A protein surface that mixes oily and charged side chains poses two problems at once. A binder has to cover the nonpolar groups closely enough to exclude water, and it has to avoid burying the charged ones without a partner. The site considered here, on an exosome protein from Thermofilum, was such a mixture, and the binder was a helical miniprotein of 73 residues. All structures and binding effects described here were inferred by computation, and none was observed in an experiment.

The target sequence: MELPGLKEPVRIELSCHVHATEDEQKVLRALWNVLPEHMRESGRVSVTSFKARGYYGNPILIITASVSGPEAKEVLEHLFEKLSSEDRKYLSATLNARLQGGKLYLRLNKQKAYAGVIGLSEGDDVIRVVVSFKRK

The starting binder: GVEEFLEEAPKGASGEEIRRRLKEFAEEEPFDVVMFAIFDHMAKAAKSGNKEFFSMLLSIAAELLEEQEERSQ

Structure prediction before any mutation:
């Protein structure tokens, strides 16, 4: 089964803030829990970090995990598989606000992710997911 | 309805037929209902490893949203 013009995910980027009072390793674990488990050892996930400043000038470490190529679709499939029916309903009802410029923007609950659960969140302290698509 | 169609579509419907029918459903039923059914079946496709159906449904969902935004202009 093949469709002309099928949009393919080509990159997924996860990012999360590590506040000064947080354990960096716990935040990193939350990021890894969003990804399919086999990818932790694949060498296909690029993990970087950089320091930034928050609104009041406070230091914040930002950890980014990214996946490019065919594995990006696998990550997106994993997210859809693990989201609850309630979260999928909310996502479908809010899709117009999240699908912009060839990208899909999701925000996931950071504390649930640390516990191994993928769930949507609208708070400020979230895991940000950006899915980039390629036309054709 | 749309849910029953999506349950049977992987068994024999062509991609062009699925696109056409989903666009018809989107005009006949509440848009949110159609979009949720698509997302629910994307989750089922992911669980069963049907990568082609997952990708096709995602593409159609994006097209439906784009078309709905164009009609509201």
């Amino acid at each position: 089964m093949e469709l002309p013009g099928l949009k393919e995910p080509v990159r997924i980027e996860l990012s999360c803030h590590v506040h000064a009072t947080e354990d960096e390793q716990k935040v990193l674990r939350a990021l890894w829990n969003v990804l399919p488990e086999h990818m932790r050892e694949s060498g296909r996930v690029s993990v970087t970090s950089f320091k930034a400043r928050g609104y009041y000038g406070n230091p914040i470490l930002i950890i980014t995990a990214s996946v490019s190529g065919p594995e990006a679709k696998e990550v997106l499939e994993h997210l859809f598989e693990k989201l609850s029916s309630e979260d999928r309903k909310y996502l479908s009802a809010t899709l117009n606000a999240r699908l912009q410029g060839g990208k899909l923007y999701l925000r996931l609950n950071k504390q649930k992710a640390y516990a191994g659960v993928i769930g949507l969140s609208e708070g400020d302290d979230v895991i940000r997911v950006v899915v980039s698509f390629k036309r054709k | 309805g749309v849910e029953e169609f999506l349950e049977e579509a992987p068994k024999g419907a062509s991609g062009e037929e699925i696109r056409r029918r989903l666009k018809e459903f989107a005009e006949e039923e509440p848009f949110d209902v159609v979009m949720f059914a698509i997302f629910d079946h994307m989750a089922k496709a992911a669980k069963s490893g049907n990568k082609e159906f997952f990708s096709m449904l995602l593409s159609i969902a994006a097209e439906l949203l784009e078309e709905q935004e164009e009609r509201s202009q």

The binder began with helices 3 and 4 against the target. Its F39, M42, F54, L58 and L65 together covered the target's nonpolar L76, F80, L91, L95, L99 and F133, while its D40 and K51 paired with the target's R88 and E77. Each variant was made from the parent, meaning the best design up to that point, and compared with it. Replacements always refer to the binder.

The first variant carried D40Y, in helix 3, where the aspartate had formed a salt bridge with the target's R88. Predicted binding was much weaker, and the parent stayed. No reliable bound arrangement emerged. Tyrosine both removed the charge and added a large ring, which may have been hard to fit beside the arginine.

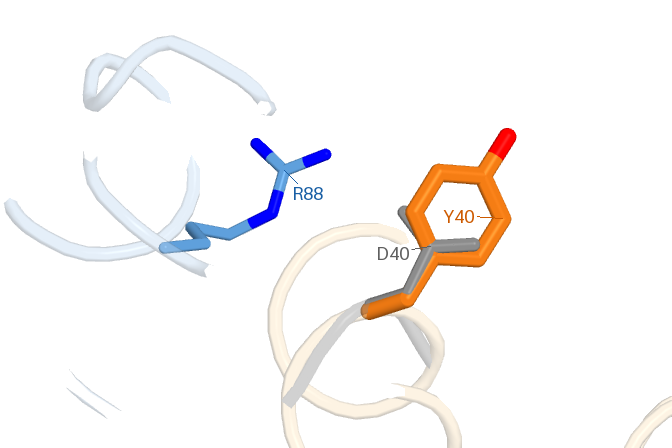
D40Y laid onto the parent's pose near the target's R88, with the old side chain gray, the new one orange and target residues blue. These views use one predicted model apiece and draw its polar contacts as dashes; the text follows the consensus of the predictions, so the two can differ.

S72N changed a serine near the end of helix 4 that had no steady contact with the target. Predicted binding was stronger, and this variant became the parent. The asparagine made no lasting contact either, so the interface offered no explanation for the gain.

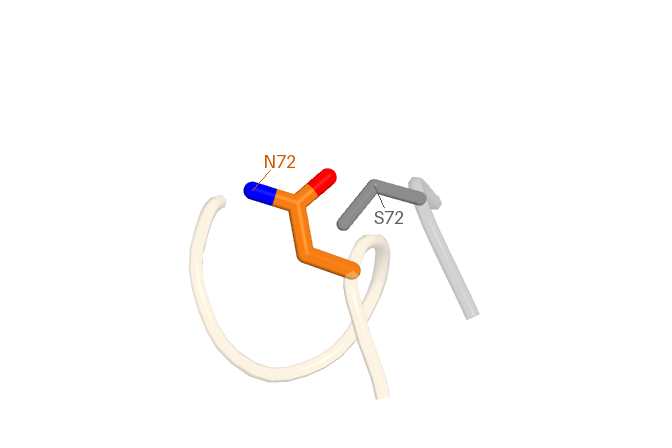
S72N, with no target residue near enough to be drawn.

F36Q and S59Q came together. In helix 3, F36 had rested against the target's R88 and K89, and in helix 4, S59 had touched the target's L6. Predicted binding was about the same, so neither was kept. Q36 retained only the contact with K89, whereas Q59 lay against the target's L3 and hydrogen-bonded to the backbone of its L3, P4 and L6. A loss at one position may have offset a gain at the other, or both may have mattered little.

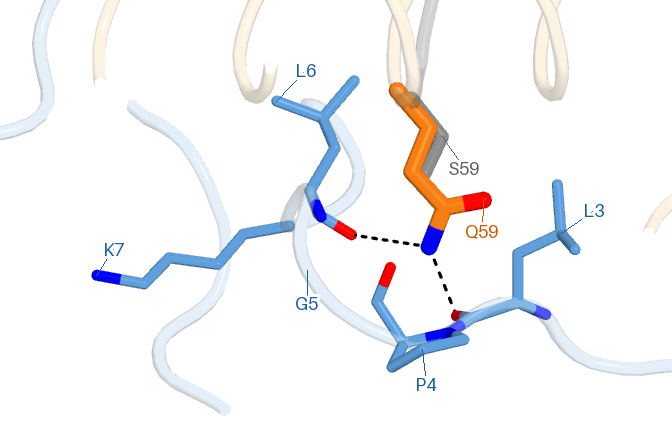
S59Q beside the target's L3, P4, G5, L6 and K7.

G15E put a charged side chain into helix 2, where the glycine had only grazed the target's L3. This left predicted binding essentially unchanged and was not adopted. E15 formed a salt bridge with the target's K7, while the binder's A46 lost touch with the target's E81. An exposed ion pair often adds little, since both partners were already well served by water.

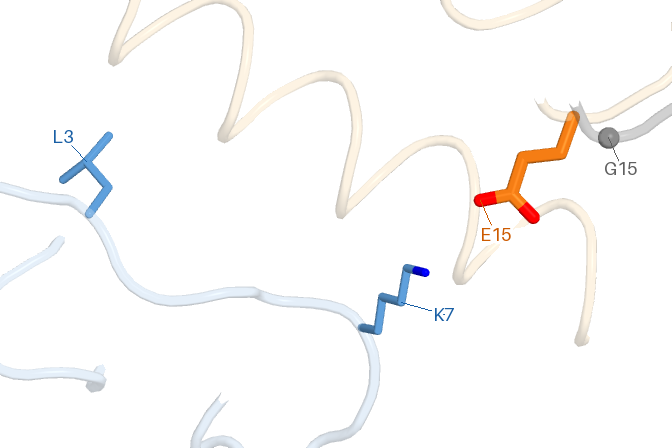
G15E with the target's L3 and K7.

Another variant combined A46H in helix 3 with F54Y in helix 4. A46 had sat against the target's E77 and E81, and F54 against its L76, E77 and F80. Binding was predicted to be far weaker, and the pair was dropped. The complex could not be modelled with confidence. Histidine may have crowded the space that held a methyl group, or the tyrosine hydroxyl may have lacked a partner, but the two effects could not be separated.

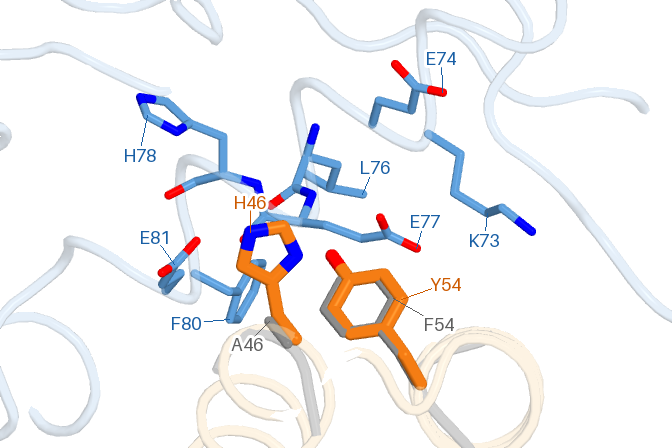
F54Y and A46H laid onto the parent's pose, with the target's K73, E74, L76, E77, H78, F80 and E81.

K51N replaced the helix 4 lysine that had formed a salt bridge with the target's E77. The result was much weaker predicted binding, and the lysine stayed. N51 only brushed the target's K73 and E77. The likely trouble was that the asparagine gave up a polar interaction without establishing another.

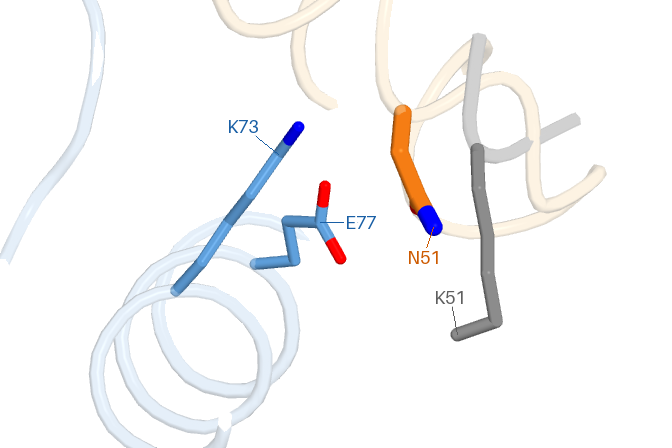
K51N near the target's K73 and E77.

A62L enlarged a helix 4 alanine that had made no consistent contact with the target. Predicted binding became stronger, and the variant took over as parent. L62 reached the target's K7, L99 and F133, although the binder's L65 lost its own contact with L99. Leucine probably filled nonpolar space that alanine was too short to reach, and it also sits comfortably in a helix.

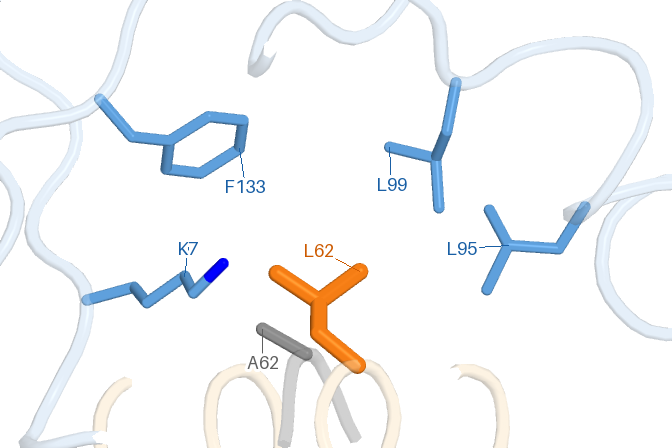
A62L among the target's K7, L95, L99 and F133.

P10A, L62A, E69A and E70R were then made together. P10 in helix 1 and E70 in helix 4 had no steady target contacts, E69 had skimmed the target's N96, and L62 had lain against its K7, L99 and F133. The variant was set aside, with far weaker predicted binding. A62 touched only K7, the other new residues made no stable contacts, and the binder's S59 lost its hold on the target's L6 and K7. Removing the leucine was a plausible cause given the A62L result, though the other replacements may have contributed.

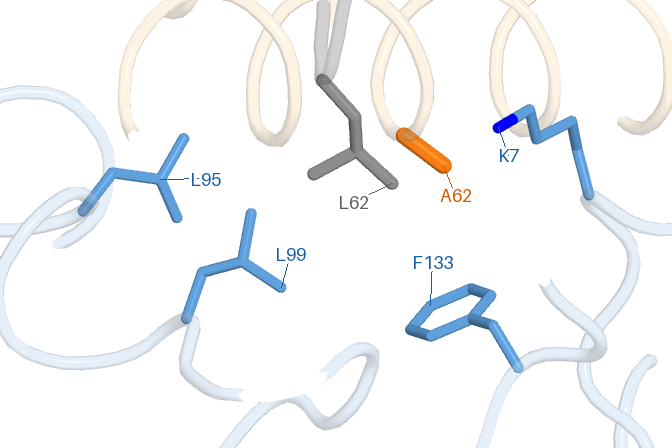
L62A with the target's K7, L95, L99 and F133.

L58D introduced a carboxylate into helix 4, where the leucine in this parent had rested on the target's P9. Predicted binding was much weaker, so L58 remained. No trustworthy pose was found. The position faced a nonpolar patch that also included the target's L76 and F133, and burying a charge there would probably cost hydration with nothing in return.

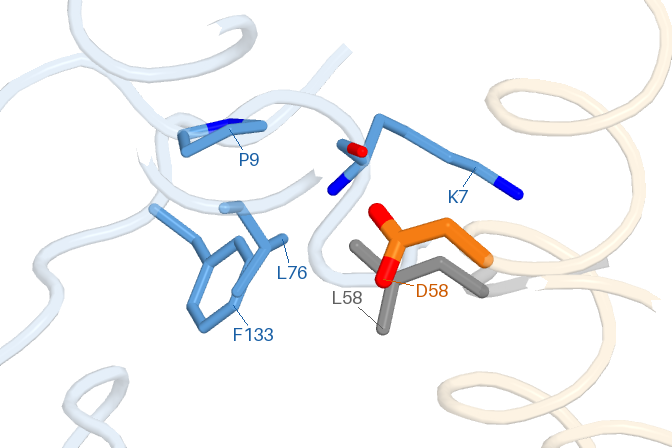
L58D near the target's K7, P9, L76 and F133.

F54K exchanged the ring that had covered the target's L76, E77 and F80 for a flexible, positive side chain. Binding was predicted to be weaker, and the parent was retained. K54 formed salt bridges with the target's E77 and E81 but no longer touched L76 or F80, and the binder shifted, rearranging contacts along helix 3. The new ion pairs apparently did not repay the loss of nonpolar packing.

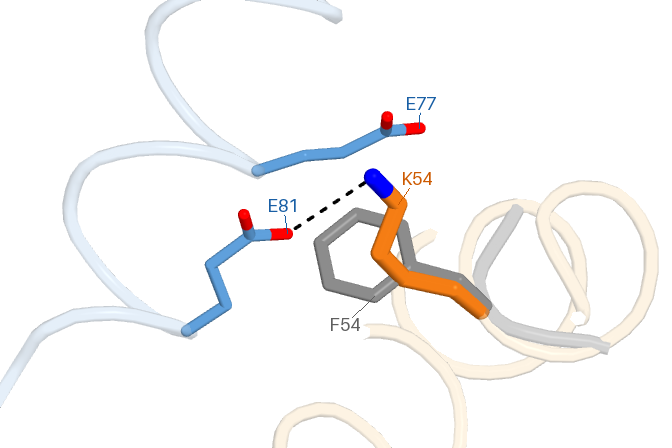
F54K beside the target's E77 and E81, with the parent laid onto the variant's pose.

F54I placed a branched aliphatic residue at the same position, where phenylalanine had met the target's L76, E77 and F80. Here predicted binding was far weaker, and the replacement was discarded. The binder had no dependable placement. Hydrophobicity alone thus seemed insufficient: isoleucine lacks the reach and flat face of the ring, and its branch near the backbone is less favorable in a helix.

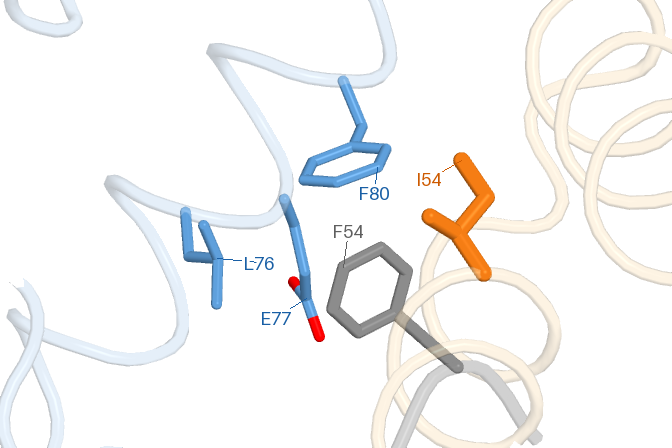
F54I with the target's L76, E77 and F80.

The next variant combined D40Q, A46M, S55D and E70S. D40 had paired with the target's R88, A46 had touched its E77, S55 had hydrogen-bonded to its K73, and E70 had no regular partner. Much weaker predicted binding ruled the set out. With no credible pose, blame could not be assigned. Longer side chains at 40 and 46 might have caused crowding, and the aspartate at 55 would have brought negative charge near the target's E77.

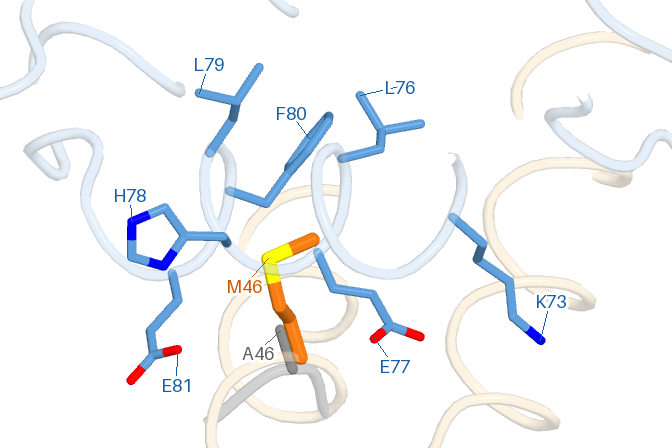
A46M laid onto the parent's pose, with the target's K73, L76, E77, H78, L79, F80 and E81.

E63A trimmed a helix 4 glutamate that had no steady contact with the target. Predicted binding hardly moved, and the parent stood. The alanine likewise stayed clear of the target, as would be expected at a position with little role in the interface.

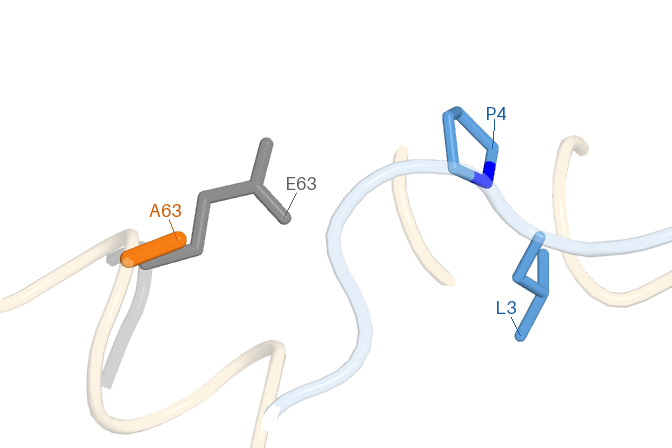
E63A near the target's L3 and P4.

E63P changed that same unengaged glutamate, this time alongside L65F, whose leucine had lain against the target's L95 and N96. The pair made no appreciable difference to predicted binding and was not carried forward. F65 kept those contacts and added the target's L99, while P63 grazed its P4 and L6. The binder's S59 lost a hydrogen bond to the backbone of the target's K7. Proline usually disturbs a helix, so its apparent tolerance here deserved caution.

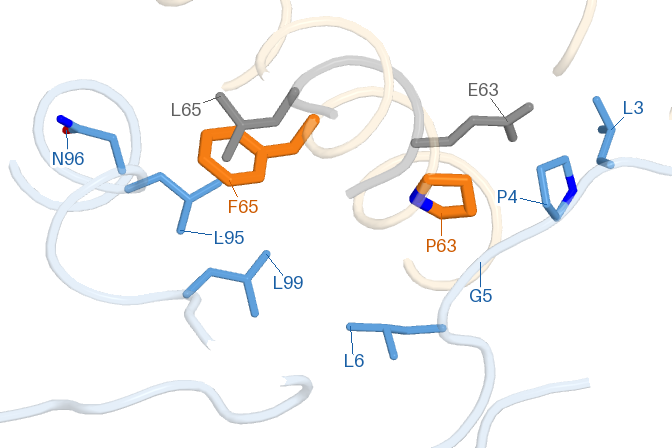
L65F and E63P with the target's L3, P4, G5, L6, L95, N96 and L99.

K51S was paired with E70R. The lysine had formed the salt bridge with the target's E77, and the glutamate had made no lasting contact. Stronger predicted binding made this variant the parent. S51 hydrogen-bonded to the target's K73 and E77, while R70 found no steady partner. Elsewhere, the binder's E66 paired with the target's K7, and its E69 hydrogen-bonded to the target's N96. A hydroxyl can both donate and accept hydrogen bonds, and serine may have fitted a geometry that asparagine had missed. The credit could not be divided between the replacements, but a positive charge at 51 was evidently dispensable.

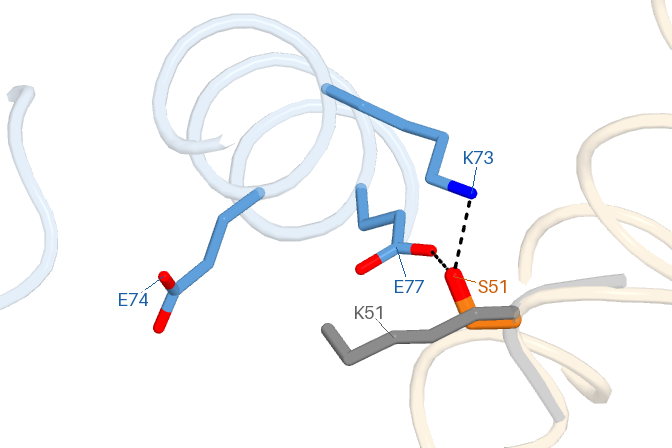
K51S beside the target's K73, E74 and E77.

G15E, F36H, D40N and E69Q formed another set. G15 had lightly touched the target's M1, F36 had rested on its R88 and K89, D40 had paired with its R88, and E69 had hydrogen-bonded to its N96. Predicted binding was stronger, and all four passed into the new parent. H36 preserved the ring's contacts, N40 hydrogen-bonded to R88, and Q69 bonded to N96 and to the backbone of the target's N96 and L99. E15 had no steady contact. The binder's D32 and M35 also engaged the target's S92, while its L62 lost the target's K7 and L99. No single replacement could be credited, but asparagine's similarity in size to aspartate suggested that fit at 40 mattered more than charge.

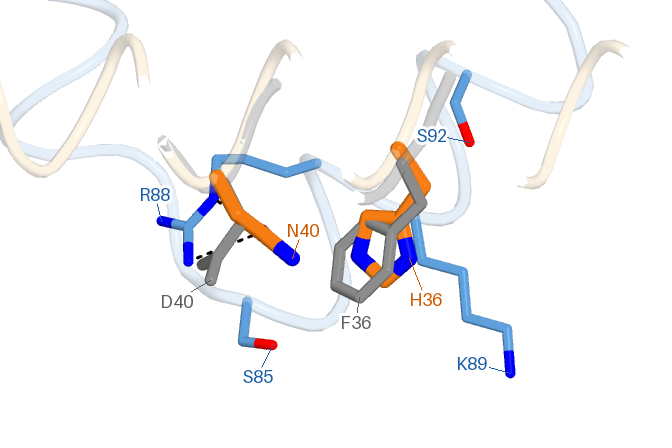
F36H and D40N with the target's S85, R88, K89 and S92.

A46D came with R70H. The alanine had sat against the target's E77 and E81, and the arginine had no stable target contact. Binding was predicted to be much weaker, so both were left behind. No convincing complex was obtained. An aspartate next to two glutamates would be expected to repel them, making A46D the likelier cause, although it was not tested alone.

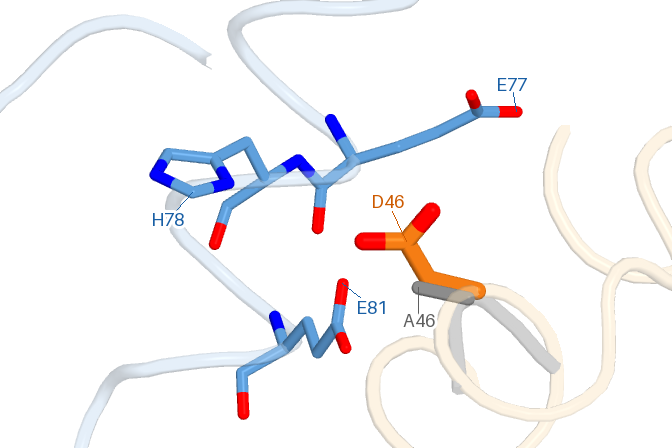
A46D laid onto the parent's pose, near the target's E77, H78 and E81.

A43V added two methyl groups to a helix 3 alanine that had touched the target's R88. Predicted binding was far weaker, and the alanine was kept. V43 touched the target's F80 as well as R88, but the binder's D32, M35 and H36 lost contacts with the target's S92, L95 and R88, respectively. The valine may have acted as a wedge, gaining a local contact while loosening the helix farther along.

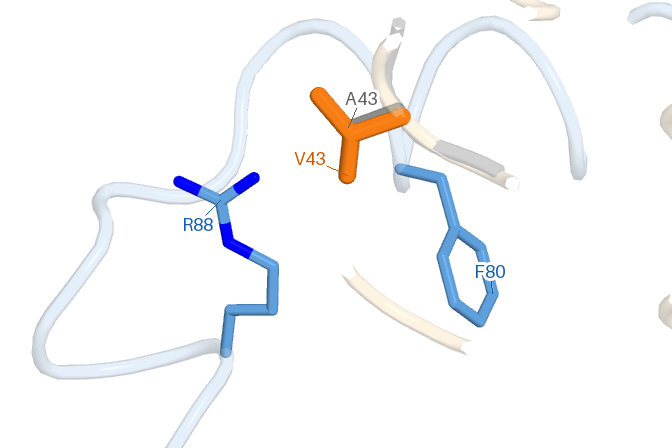
A43V with the target's F80 and R88.

L65F was made on its own, at a leucine that in this parent had lain against the target's L95 and L99. Predicted binding stayed about level, and the parent was unchanged. F65 added the target's N96, and the binder's L62 regained the target's K7 and L99, but its M35 and E66 lost contacts. The position seemed to accept either hydrophobic side chain, with the larger one merely redistributing the packing.

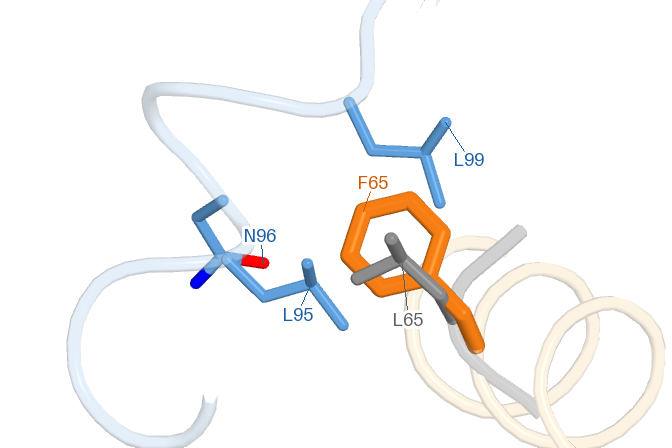
L65F with the target's L95, N96 and L99.

The best design overall was therefore the parent carrying G15E, F36H, D40N, K51S, A62L, E69Q, E70R and S72N. Its predicted binding was much stronger than that of the starting binder, and its interface was modelled with confidence.

The final binder: GVEEFLEEAPKGASEEEIRRRLKEFAEEEPFDVVMHAIFNHMAKAAKSGNSEFFSMLLSIALELLEEQQRRNQ

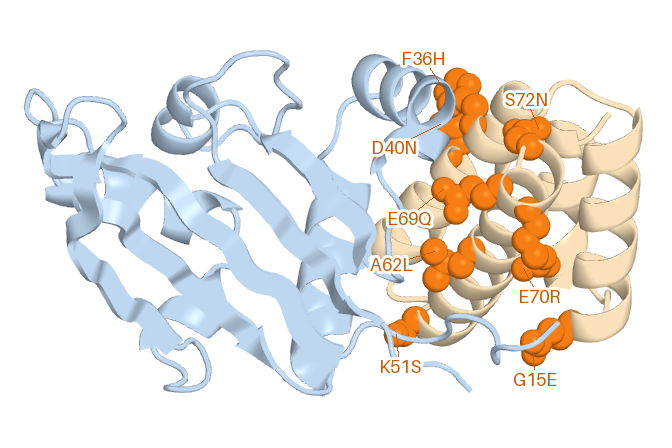
The whole final complex, with the target pale blue, the binder pale orange and side chains that differ from the start as orange spheres.

For this target, the predictions favored a closely fitted nonpolar center. That meant phenylalanine at binder position 54 against the target's L76 and F80, leucines at 58 and 62 near its F133, and leucine or phenylalanine at 65 against its L95 and L99. The binder's F39 and M42 also covered the target's F80, but were never varied. Alanine was favored at 43 and, on evidence only from combined replacements, at 46.

Around that center, the favored designs carried well-placed polar groups on the binder: asparagine or aspartate at 40 for the target's R88, serines at 51 and 55 for its K73 and E77, and glutamine at 69 for its N96. The predictions argued against bulk at 40, 43 or 46, asparagine at 51, loss of the ring at 54, and negative charge at 58 or, probably, 46. An added salt bridge or an extra contact was not enough by itself to strengthen predicted binding.